Sequence changes in an antibody Fv against a Bacteroidota HMA domain-containing protein

Target, an HMA domain-containing protein from Bacteroidota (possibly one domain of it): MNFKTNIKCDACVAKVTPALNKTVGEGNWEVNLLVPERTLTVKTDANVPEMVAALKEVGYTAEKV

Starting Fv, heavy-chain and light-chain variable domains: VH: QVQLVQSGAEVKKPGSSVKVSCKASGGDFSVTAVSWVRQAPGQGLEWMGWIAPYDGETNYAQKFQGRVIITADESSNTAYMELNSLKSEDTAVYYCAKREVPETWTAESVVGLPFAIWGQGTMVTVSS VL: DIVLTQTPLSLPVSLGDQASISCRSSQSLSSSNYYNALHWYLQKPGQSPKLLIYKVSNRYSGVPDRFSGSGSGTDFTLKISRVEAEDLGVYFCSQSNLLLPLTFGAGTKLELK

Co-folded model of the target and the binder:
């Protein structure tokens, strides 16, 4: 699954890492900061609604593409 | 590849402040954080903190919390480190450093990427 | 904070010798907070540190194959198979981690006998 995000730098990735690991799992996600969409790729369907909620709690949005 | 060029050497009195600049050219400034690392004469390296240039967010090592201010100006691709209330033990070479930009970011790449890009260093001497 | 202990602090060599430098971490670097992010830098007199080895064993671009890194958990080693004059200087290990701060070993000075 791919999401547009507002994750803009490596420090932002560090900030969201606990939330992503806790929800969709370590090794099941990656971010491409080199595209305008700041694409978050998630390799599982499990806990995606929880992921979006957890990102929002730390100030980040993810919209399914 | 990005290059980091720092401002020139400074001589300061105890109790004053110093502000060192670090200008990025030839590559990315905003996507990776700028770290500041210092080295006292004959001593090891000490990480002071970093800034995310895109949103201005900072993290400081506890030792420097309250004395260091790290800022960034995206329009000039320049980061700054200001150290206040200088003491003689703050005499050091101050470096800015950045990680290389990977194709994608994961928890591992955020942690696992080393400082591949260093400024030339700025000597700050604090003496009476 | 993670303490990195380097041994030896000074390593006198002749050109052509093998050299081995140890870095010991106060905590295991194999956990998900660290991802084996143990790196090696060389600092020559009057210069900035230069990256040699990242993530234990990966040579950075342009680093000669006489440099190798190994280790796991708390114990890591940098080896130089045949020391050349350009290899003289101070070697630092460093660790990166998700929770900060980043830390460095105290350094090992590789110098001529």
């Amino acid at each position: 699954m791919n999401f547009k995000t507002n994750i803009k730098c490596d420090a932002c990735v560090a900030k969201v890492t606990p939330a992503l690991n806790k929800t969709v799992g370590e090794g099941n996600w990656e971010v491409n900061l080199l595209v305008p969409e700041r694409t978050l790729t998630v390799k599982t369907d499990a806990n995606v609604p929880e992921m979006v909620a957890a990102l929002k709690e730390v100030g980040y949005t993810a919209e399914k593409v | 590849q990005v290059q980091l060029v720092q401002s020139g050497a400074e001589v300061k009195k105890p109790g004053s402040s110093v502000k060192v600049s670090c200008k990025a050219s030839g590559g990315d400034f905003s996507v990776t954080a700028v770290s500041w690392v210092r080295q006292a004469p004959g001593q090891g390296l000490e990480w002071m903190g970093w800034i995310a240039p895109y949103d201005g967010e900072t993290n400081y090592a506890q030792k420097f919390q309250g004395r260091v201010i790290i800022t960034a100006d995206e329009s000039s691709n320049t980061a700054y480190m200001e150290l206040n209330s200088l003491k003689s033990e703050d005499t050091a070479v101050y470096y800015c450093a950045k990680r290389e930009v990977p194709e994608t970011w994961t928890a591992e790449s955020v942690v696992g990427l080393p400082f591949a890009i260093w400024g030339q260093g700025t000597m700050v001497t604090v003496s009476s | 904070d993670i303490v990195l202990t380097q041994t030896p602090l000074s390593l006198p060599v002749s050109l052509g010798d093998q050299a081995s430098i140890s870095c010991r971490s106060s905590q295991s670097l194999s956990s998900s907070n660290y991802y084996n992010a143990l790196h090696w830098y060389l600092q020559k007199p009057g210069q900035s540190p230069k990256l040699l080895i990242y993530k234990v064993s990966n040579r950075y671009s342009g680093v000669p194959d006489r440099f190798s890194g190994s280790g796991s958990g708390t114990d890591f080693t940098l080896k130089i198979s045949r020391v050349e004059a350009e290899d003289l200087g101070v070697y630092f290990c460093s660790q990166s981690n998700l929770l900060l701060p980043l830390t460095f070993g105290a350094g090992t000075k590789l110098e001529l006998k």

The site spanned a helical stretch of the target (D10 to N21), a strand (W29 to N32) and nearby loops. In the starting design, heavy-chain CDR-H1 met target D10, CDR-H2 reached target K8, A11 and K15, and CDR-H3 lay across both helix and strand. Light-chain Y35 contacted target E26, and light-chain L98 rested on the helix. Numbering is sequential along each chain.

All structures and effects on binding described here were inferred by computation, not observed in experiments. Each candidate was made from, and compared with, the best design up to that point, called the template.

1. Heavy-chain V101A with light-chain L102A was predicted to stabilize the complex. Shortening heavy-chain V101 removed its packing against target L34, while light-chain position 102 had no persistent target contact in either form. Light-chain L99 gained packing against target A14. The smaller side chains may have let the loops settle differently, but neither change was tested alone. Both were carried forward.

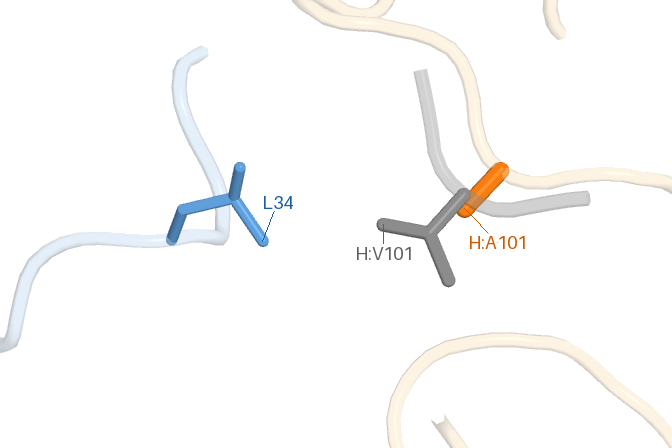
Heavy-chain V101A beside target L34, with the old side chain in gray, the new one in orange and the target in blue. Dashes in these pictures mark polar contacts in a single prediction; the text goes by what most predictions agree on, which may be fewer bonds.

2. Heavy-chain S30A and W105Y with light-chain L98A left predicted binding essentially unchanged. Tyrosine kept the tryptophan's packing against target D10, V13 and L33 and its backbone hydrogen bond to target V31, losing only L34. Heavy-chain position 30 stayed peripheral. The light-chain alanine merely grazed target A14, where leucine had rested against D10 and A14, and heavy-chain A107 picked up target E26. The template was retained.

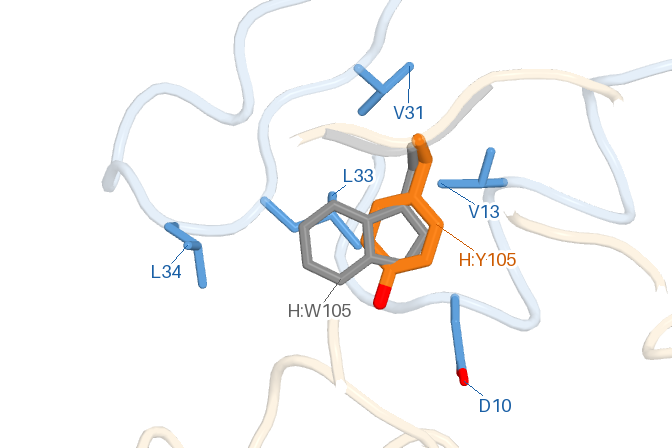
Heavy-chain W105Y among target D10, V13, V31, L33 and L34.

3. With heavy-chain T32H, predicted affinity decreased sharply. Histidine lay against target D10 as threonine had, but heavy-chain Y54 lost a hydrogen bond to target R38. The larger ring may have fitted only by disturbing the neighboring loop. The change was dropped.

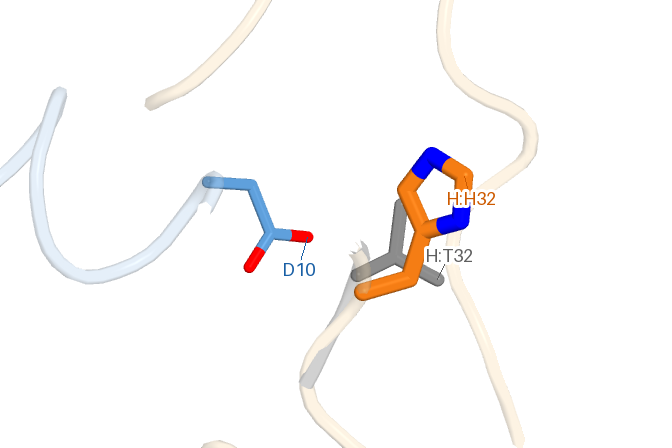
Heavy-chain T32H next to target D10.

4. The candidate carrying heavy-chain P102L and S109T and light-chain L99G outperformed the template in silico. The new residues made little contact themselves: the leucine brushed target L34, the threonine had no stable partner, and the glycine gave up packing against target A14 and K15. However, heavy-chain E103 gained a hydrogen bond to target N32, a backbone hydrogen bond to L33 and packing against L34, which heavy-chain W105 relinquished. Removing the rigid proline may have freed its neighbor to engage the target, although no candidate isolated that change. All three entered the template.

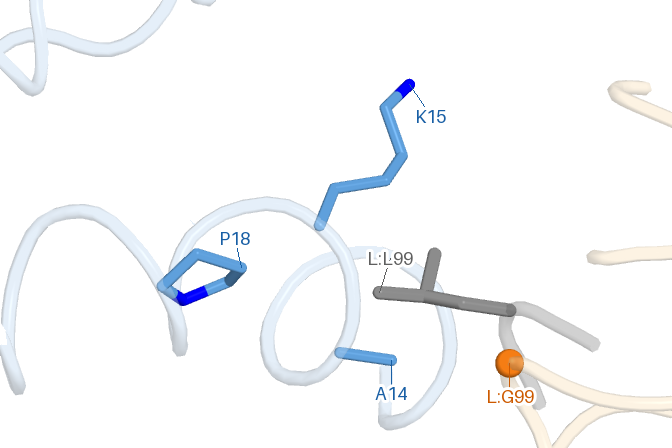
Light-chain L99G with target A14, K15 and P18.

5. Heavy-chain W105Y, now alone, performed on a par with the template in silico. Tyrosine preserved the packing against target D10, V13 and L33 and the backbone bond to target V31, suggesting that either aromatic ring suited this surface. Heavy-chain E103 lost both hydrogen bonds and light-chain L98 lost target A14, without evident net cost. Tryptophan was kept.

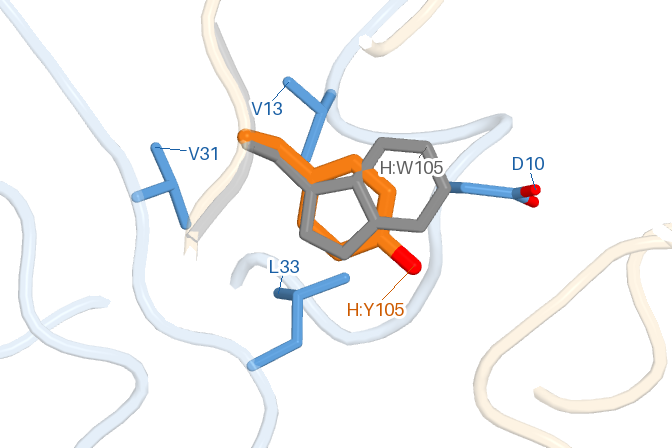
Heavy-chain W105Y with target D10, V13, V31 and L33.

6. Heavy-chain R99H was predicted to destabilize the complex substantially. A salt bridge to target D10 gave way to a hydrogen bond and packing, and the shorter, mostly neutral histidine was probably a poorer partner for the carboxylate. The heavy-chain E103 hydrogen bonds and the light-chain L98 contact with target A14 also disappeared. New contacts from heavy-chain Y54 to target C9 and heavy-chain D55 to target K15 did not compensate, and arginine stayed.

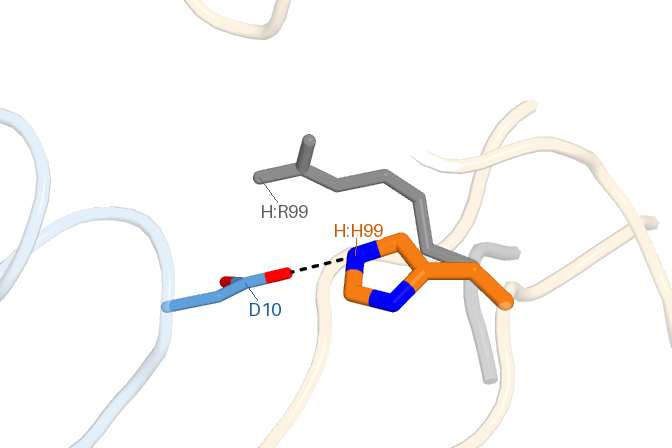
Heavy-chain R99H beside target D10.

7. Predicted binding was greatly reduced by heavy-chain E103L. Leucine still lay against target L34, but the hydrogen bond to target N32 and the backbone bond to L33 were gone. A nonpolar side chain cannot accept a hydrogen bond, and the glutamate may also have helped position the backbone. The candidate was set aside.

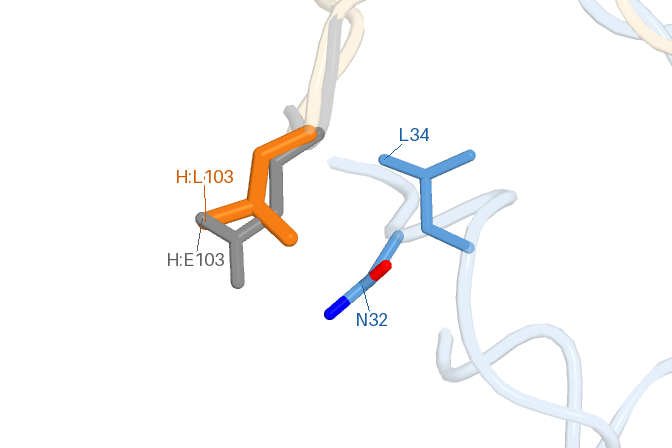
Heavy-chain E103L with target N32 and L34.

8. The candidate with heavy-chain Y54N and W105V was predicted to bind far more weakly. Asparagine maintained contact with target K8. Valine kept target V13, L33 and the backbone bond to target V31 but no longer reached D10, and heavy-chain E103 lost its hydrogen bonds. Valine may have been too small to replace the ring, though the loss of the tyrosine could also have mattered. Neither change was kept.

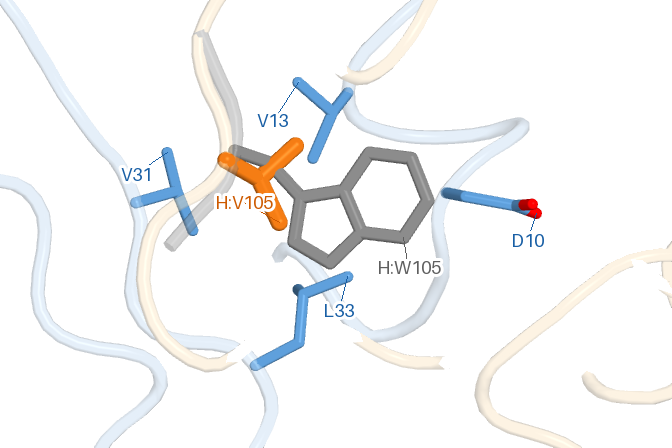
Heavy-chain W105V among target D10, V13, V31 and L33.

9. With heavy-chain G112S, predicted affinity increased. Neither residue made a lasting target contact, so the contacts did not explain the gain. Serine is less flexible than glycine and might have steadied CDR-H3. This candidate became the template.

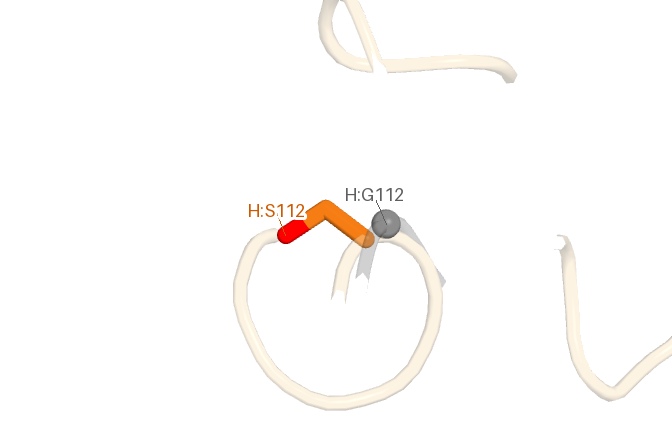
Heavy-chain G112S, with no target residue near enough to be drawn.

10. Together, heavy-chain A33K, E103Q and W105L underperformed by a wide margin in silico. Glutamine only skimmed target V31 to L34, without the glutamate's hydrogen bonds, whereas leucine retained the tryptophan's partners. Lysine kept the backbone hydrogen bond to target D10 and packed against A11, possibly crowding out heavy-chain W50 and light-chain L98, which both lost that residue. The cost could not be assigned to one change, and the template stood.

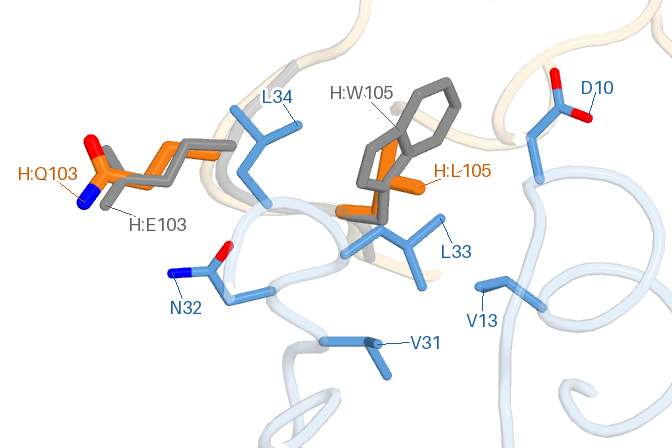
Heavy-chain W105L and E103Q with target D10, V13, V31, N32, L33 and L34.

11. Heavy-chain L102N, W105I and V110E severely reduced predicted binding. The complex could not be modelled with confidence, leaving the new contacts unknown. Heavy-chain V110 had rested on target D10, V13 and A14, so a glutamate there would plausibly have met both a like charge and a nonpolar surface. Losing the aromatic ring may have added to the penalty. All three were discarded.

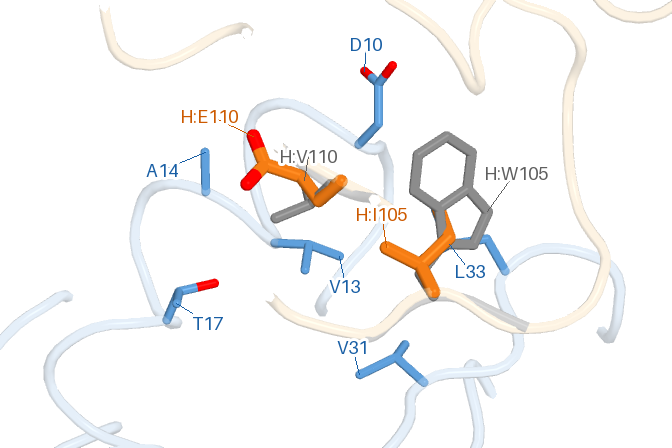
Heavy-chain W105I and V110E with target D10, V13, A14, T17, V31 and L33.

12. Heavy-chain T106H with light-chain Y35W was predicted to destabilize the complex markedly. Tryptophan still lay against target E26 but lost the hydrogen bond that the hydroxyl-bearing tyrosine had made. Histidine, like threonine, made only glancing contact with target W29 and E30, and heavy-chain A107 lost its packing against W29. Either change could have been responsible, and neither was adopted.

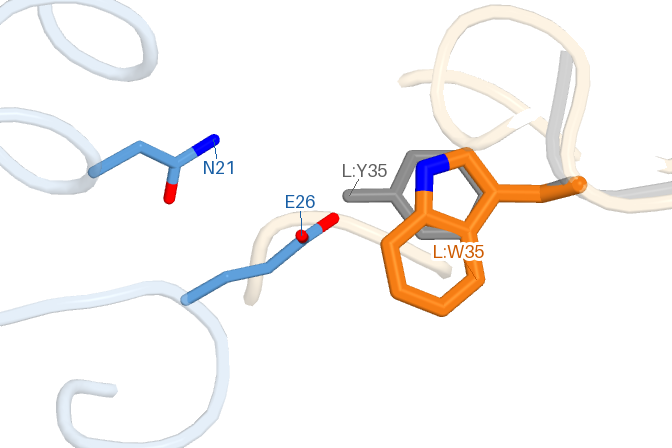
Light-chain Y35W near target N21 and E26.

13. The heavy-chain L102F candidate was predicted to bind more weakly. Both side chains only brushed target L34, so the added bulk brought no new packing, and the contacts offered no clear reason for the decline. Leucine remained.

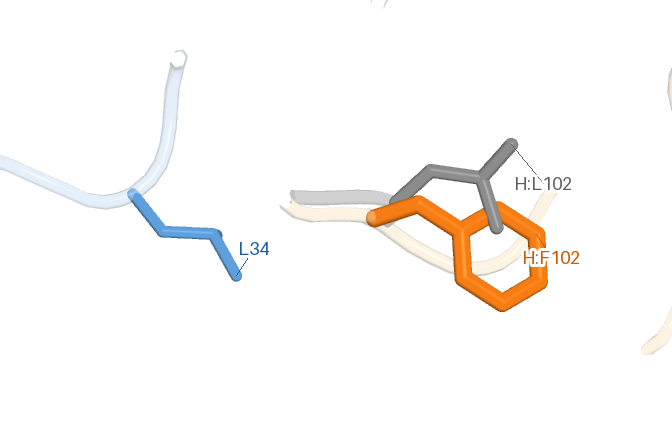
Heavy-chain L102F beside target L34.

14. Heavy-chain T106V caused a large decrease in predicted affinity. Valine packed against target E30, where threonine had only grazed W29 and E30, but heavy-chain E103 lost its hydrogen bond to target N32. Since valine and threonine are similar in shape, the hydroxyl probably mattered, perhaps by supporting the loop or suiting the polar surroundings. Threonine was retained.

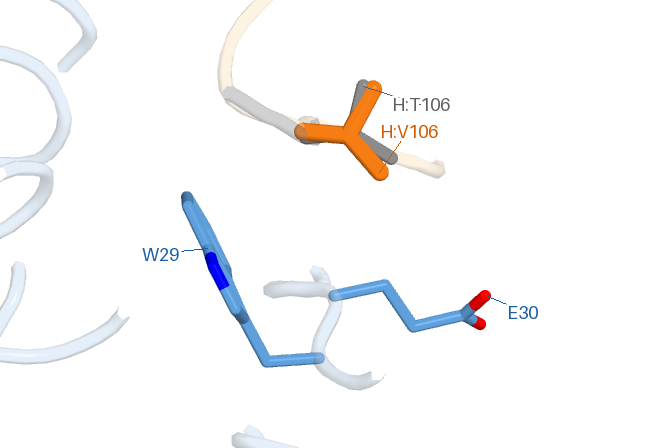
Heavy-chain T106V with target W29 and E30.

15. Predicted binding was improved by light-chain P101T. The position had no persistent target contact before or after, but its neighbors changed partners. Light-chain L100 gained packing against target D10 and A11, while light-chain L98 left those residues and gained target T17. Replacing proline may have let CDR-L3 spread along the helix. The change joined the template.

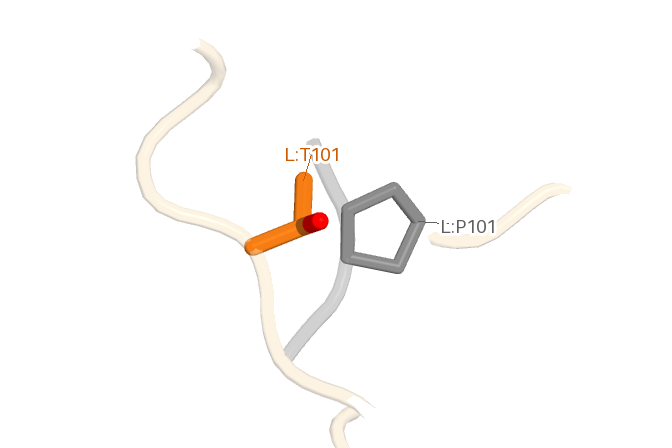
Light-chain P101T, with no target residue close enough to appear.

16. Heavy-chain D28T, T109S and V110A underperformed the template in silico. The first two positions had no regular target contact in either form, and alanine still met target V13 and A14. Heavy-chain R99 gained packing against target D10, but heavy-chain T106 lost target E30 and light-chain L98 lost target A14 and T17. Alanine may have filled the space less well, though its effect was not isolated. The template was unchanged.

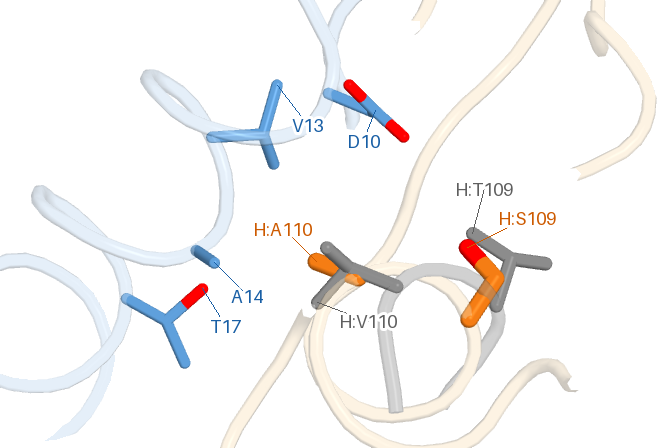
Heavy-chain V110A and T109S with target D10, V13, A14 and T17.

17. With heavy-chain V31N and light-chain Y35K and L98M, predicted affinity decreased. Asparagine kept the backbone bond to target D10 but lost packing against L33. Lysine formed a salt bridge with target E26 in place of the tyrosine's hydrogen bond and packing, and methionine held target T17 but not A14 or P18. Heavy-chain A107 gained target E26, while heavy-chain E103 and T104 lost target N32 and E30, respectively. The scattered losses apparently outweighed the new charge pair, and none of the changes was kept.

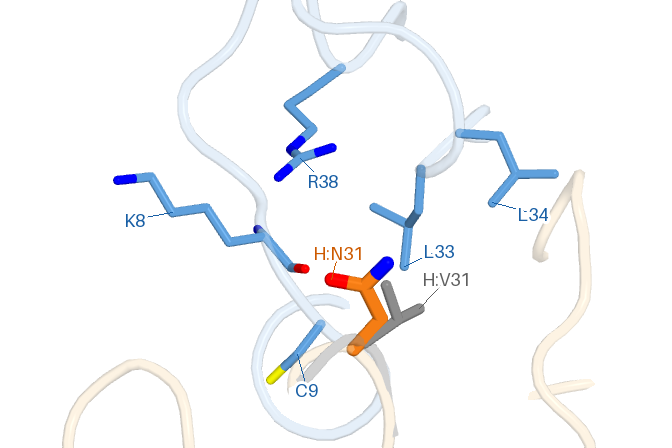
Heavy-chain V31N with target K8, C9, L33, L34 and R38.

18. Heavy-chain V31Y with T106I was predicted to destabilize the complex. Tyrosine preserved the backbone bond to target D10 but packed against L34 instead of L33. Isoleucine met target E30 as threonine had. Loss of the threonine hydroxyl would be consistent with candidate 14, although the two changes were not separated. The candidate was not taken forward.

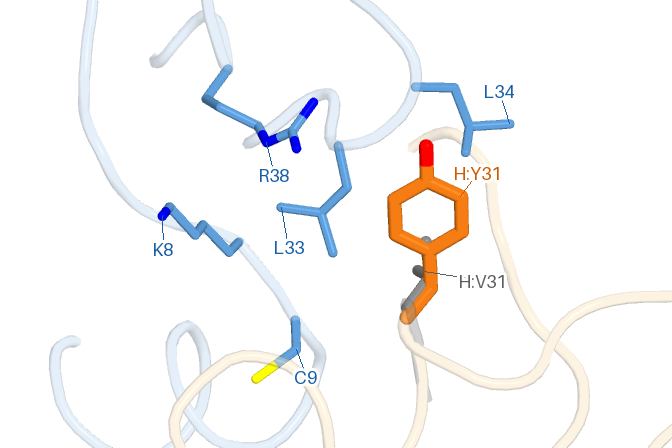
Heavy-chain V31Y with target K8, C9, L33, L34 and R38.

The best design overall was candidate 15, which carried heavy-chain V101A, P102L, S109T and G112S and light-chain L99G, P101T and L102A. It was predicted to bind far more tightly than the starting Fv, and its interface was modelled with confidence.

Final Fv: VH: QVQLVQSGAEVKKPGSSVKVSCKASGGDFSVTAVSWVRQAPGQGLEWMGWIAPYDGETNYAQKFQGRVIITADESSNTAYMELNSLKSEDTAVYYCAKREALETWTAETVVSLPFAIWGQGTMVTVSS VL: DIVLTQTPLSLPVSLGDQASISCRSSQSLSSSNYYNALHWYLQKPGQSPKLLIYKVSNRYSGVPDRFSGSGSGTDFTLKISRVEAEDLGVYFCSQSNLGLTATFGAGTKLELK

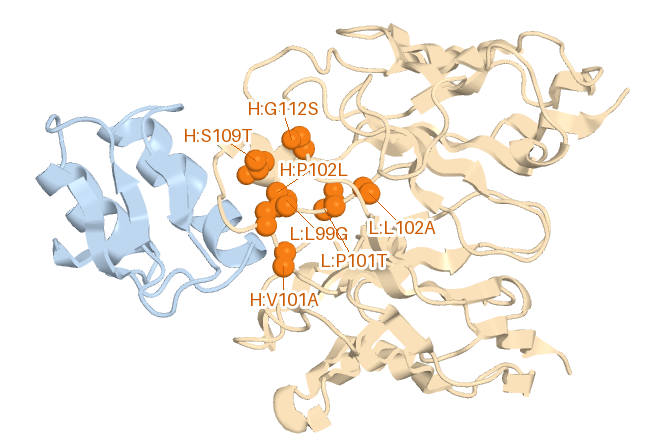
The whole final complex, with the target in pale blue, the binder in pale orange and the side chains that differ from the start as orange spheres.

Against this target, the predictions favored a binder that surrounded D10 while also holding the strand. Heavy-chain V31 and A33 hydrogen-bonded to target D10 through their backbones, with the valine also covering target L33. Nearby, compact threonine at heavy-chain 32 and positively charged arginine at heavy-chain 99 were each preferred to histidine, although the arginine's salt bridge was not a steady feature of the final model. Along the strand, the preferred heavy-chain residues were a hydrogen-bonding glutamate at 103, hydroxyl-bearing threonine at 106, and tryptophan or tyrosine at 105 to span target V13 and L33.

The target helix was best matched in the models by aliphatic side chains at heavy-chain V110 and light-chain L98 and L100, and target E26 by light-chain Y35, which both packed and hydrogen-bonded. Heavy-chain W50, Y54 and E57 completed the interface at target A11, K8 and R38, and K15, though none was varied alone.

The predictions disfavored nonpolar replacements at heavy-chain 103 and 106 and phenylalanine at 102. Aliphatic residues at heavy-chain 105 and charges at 33 or 110 also fared poorly, but were seen only alongside other changes. The predicted gains came from CDR-H3 and CDR-L3 positions that ended with little or no target contact, including two former prolines, which suggests preserving the main contact side chains and varying the loop residues that position them.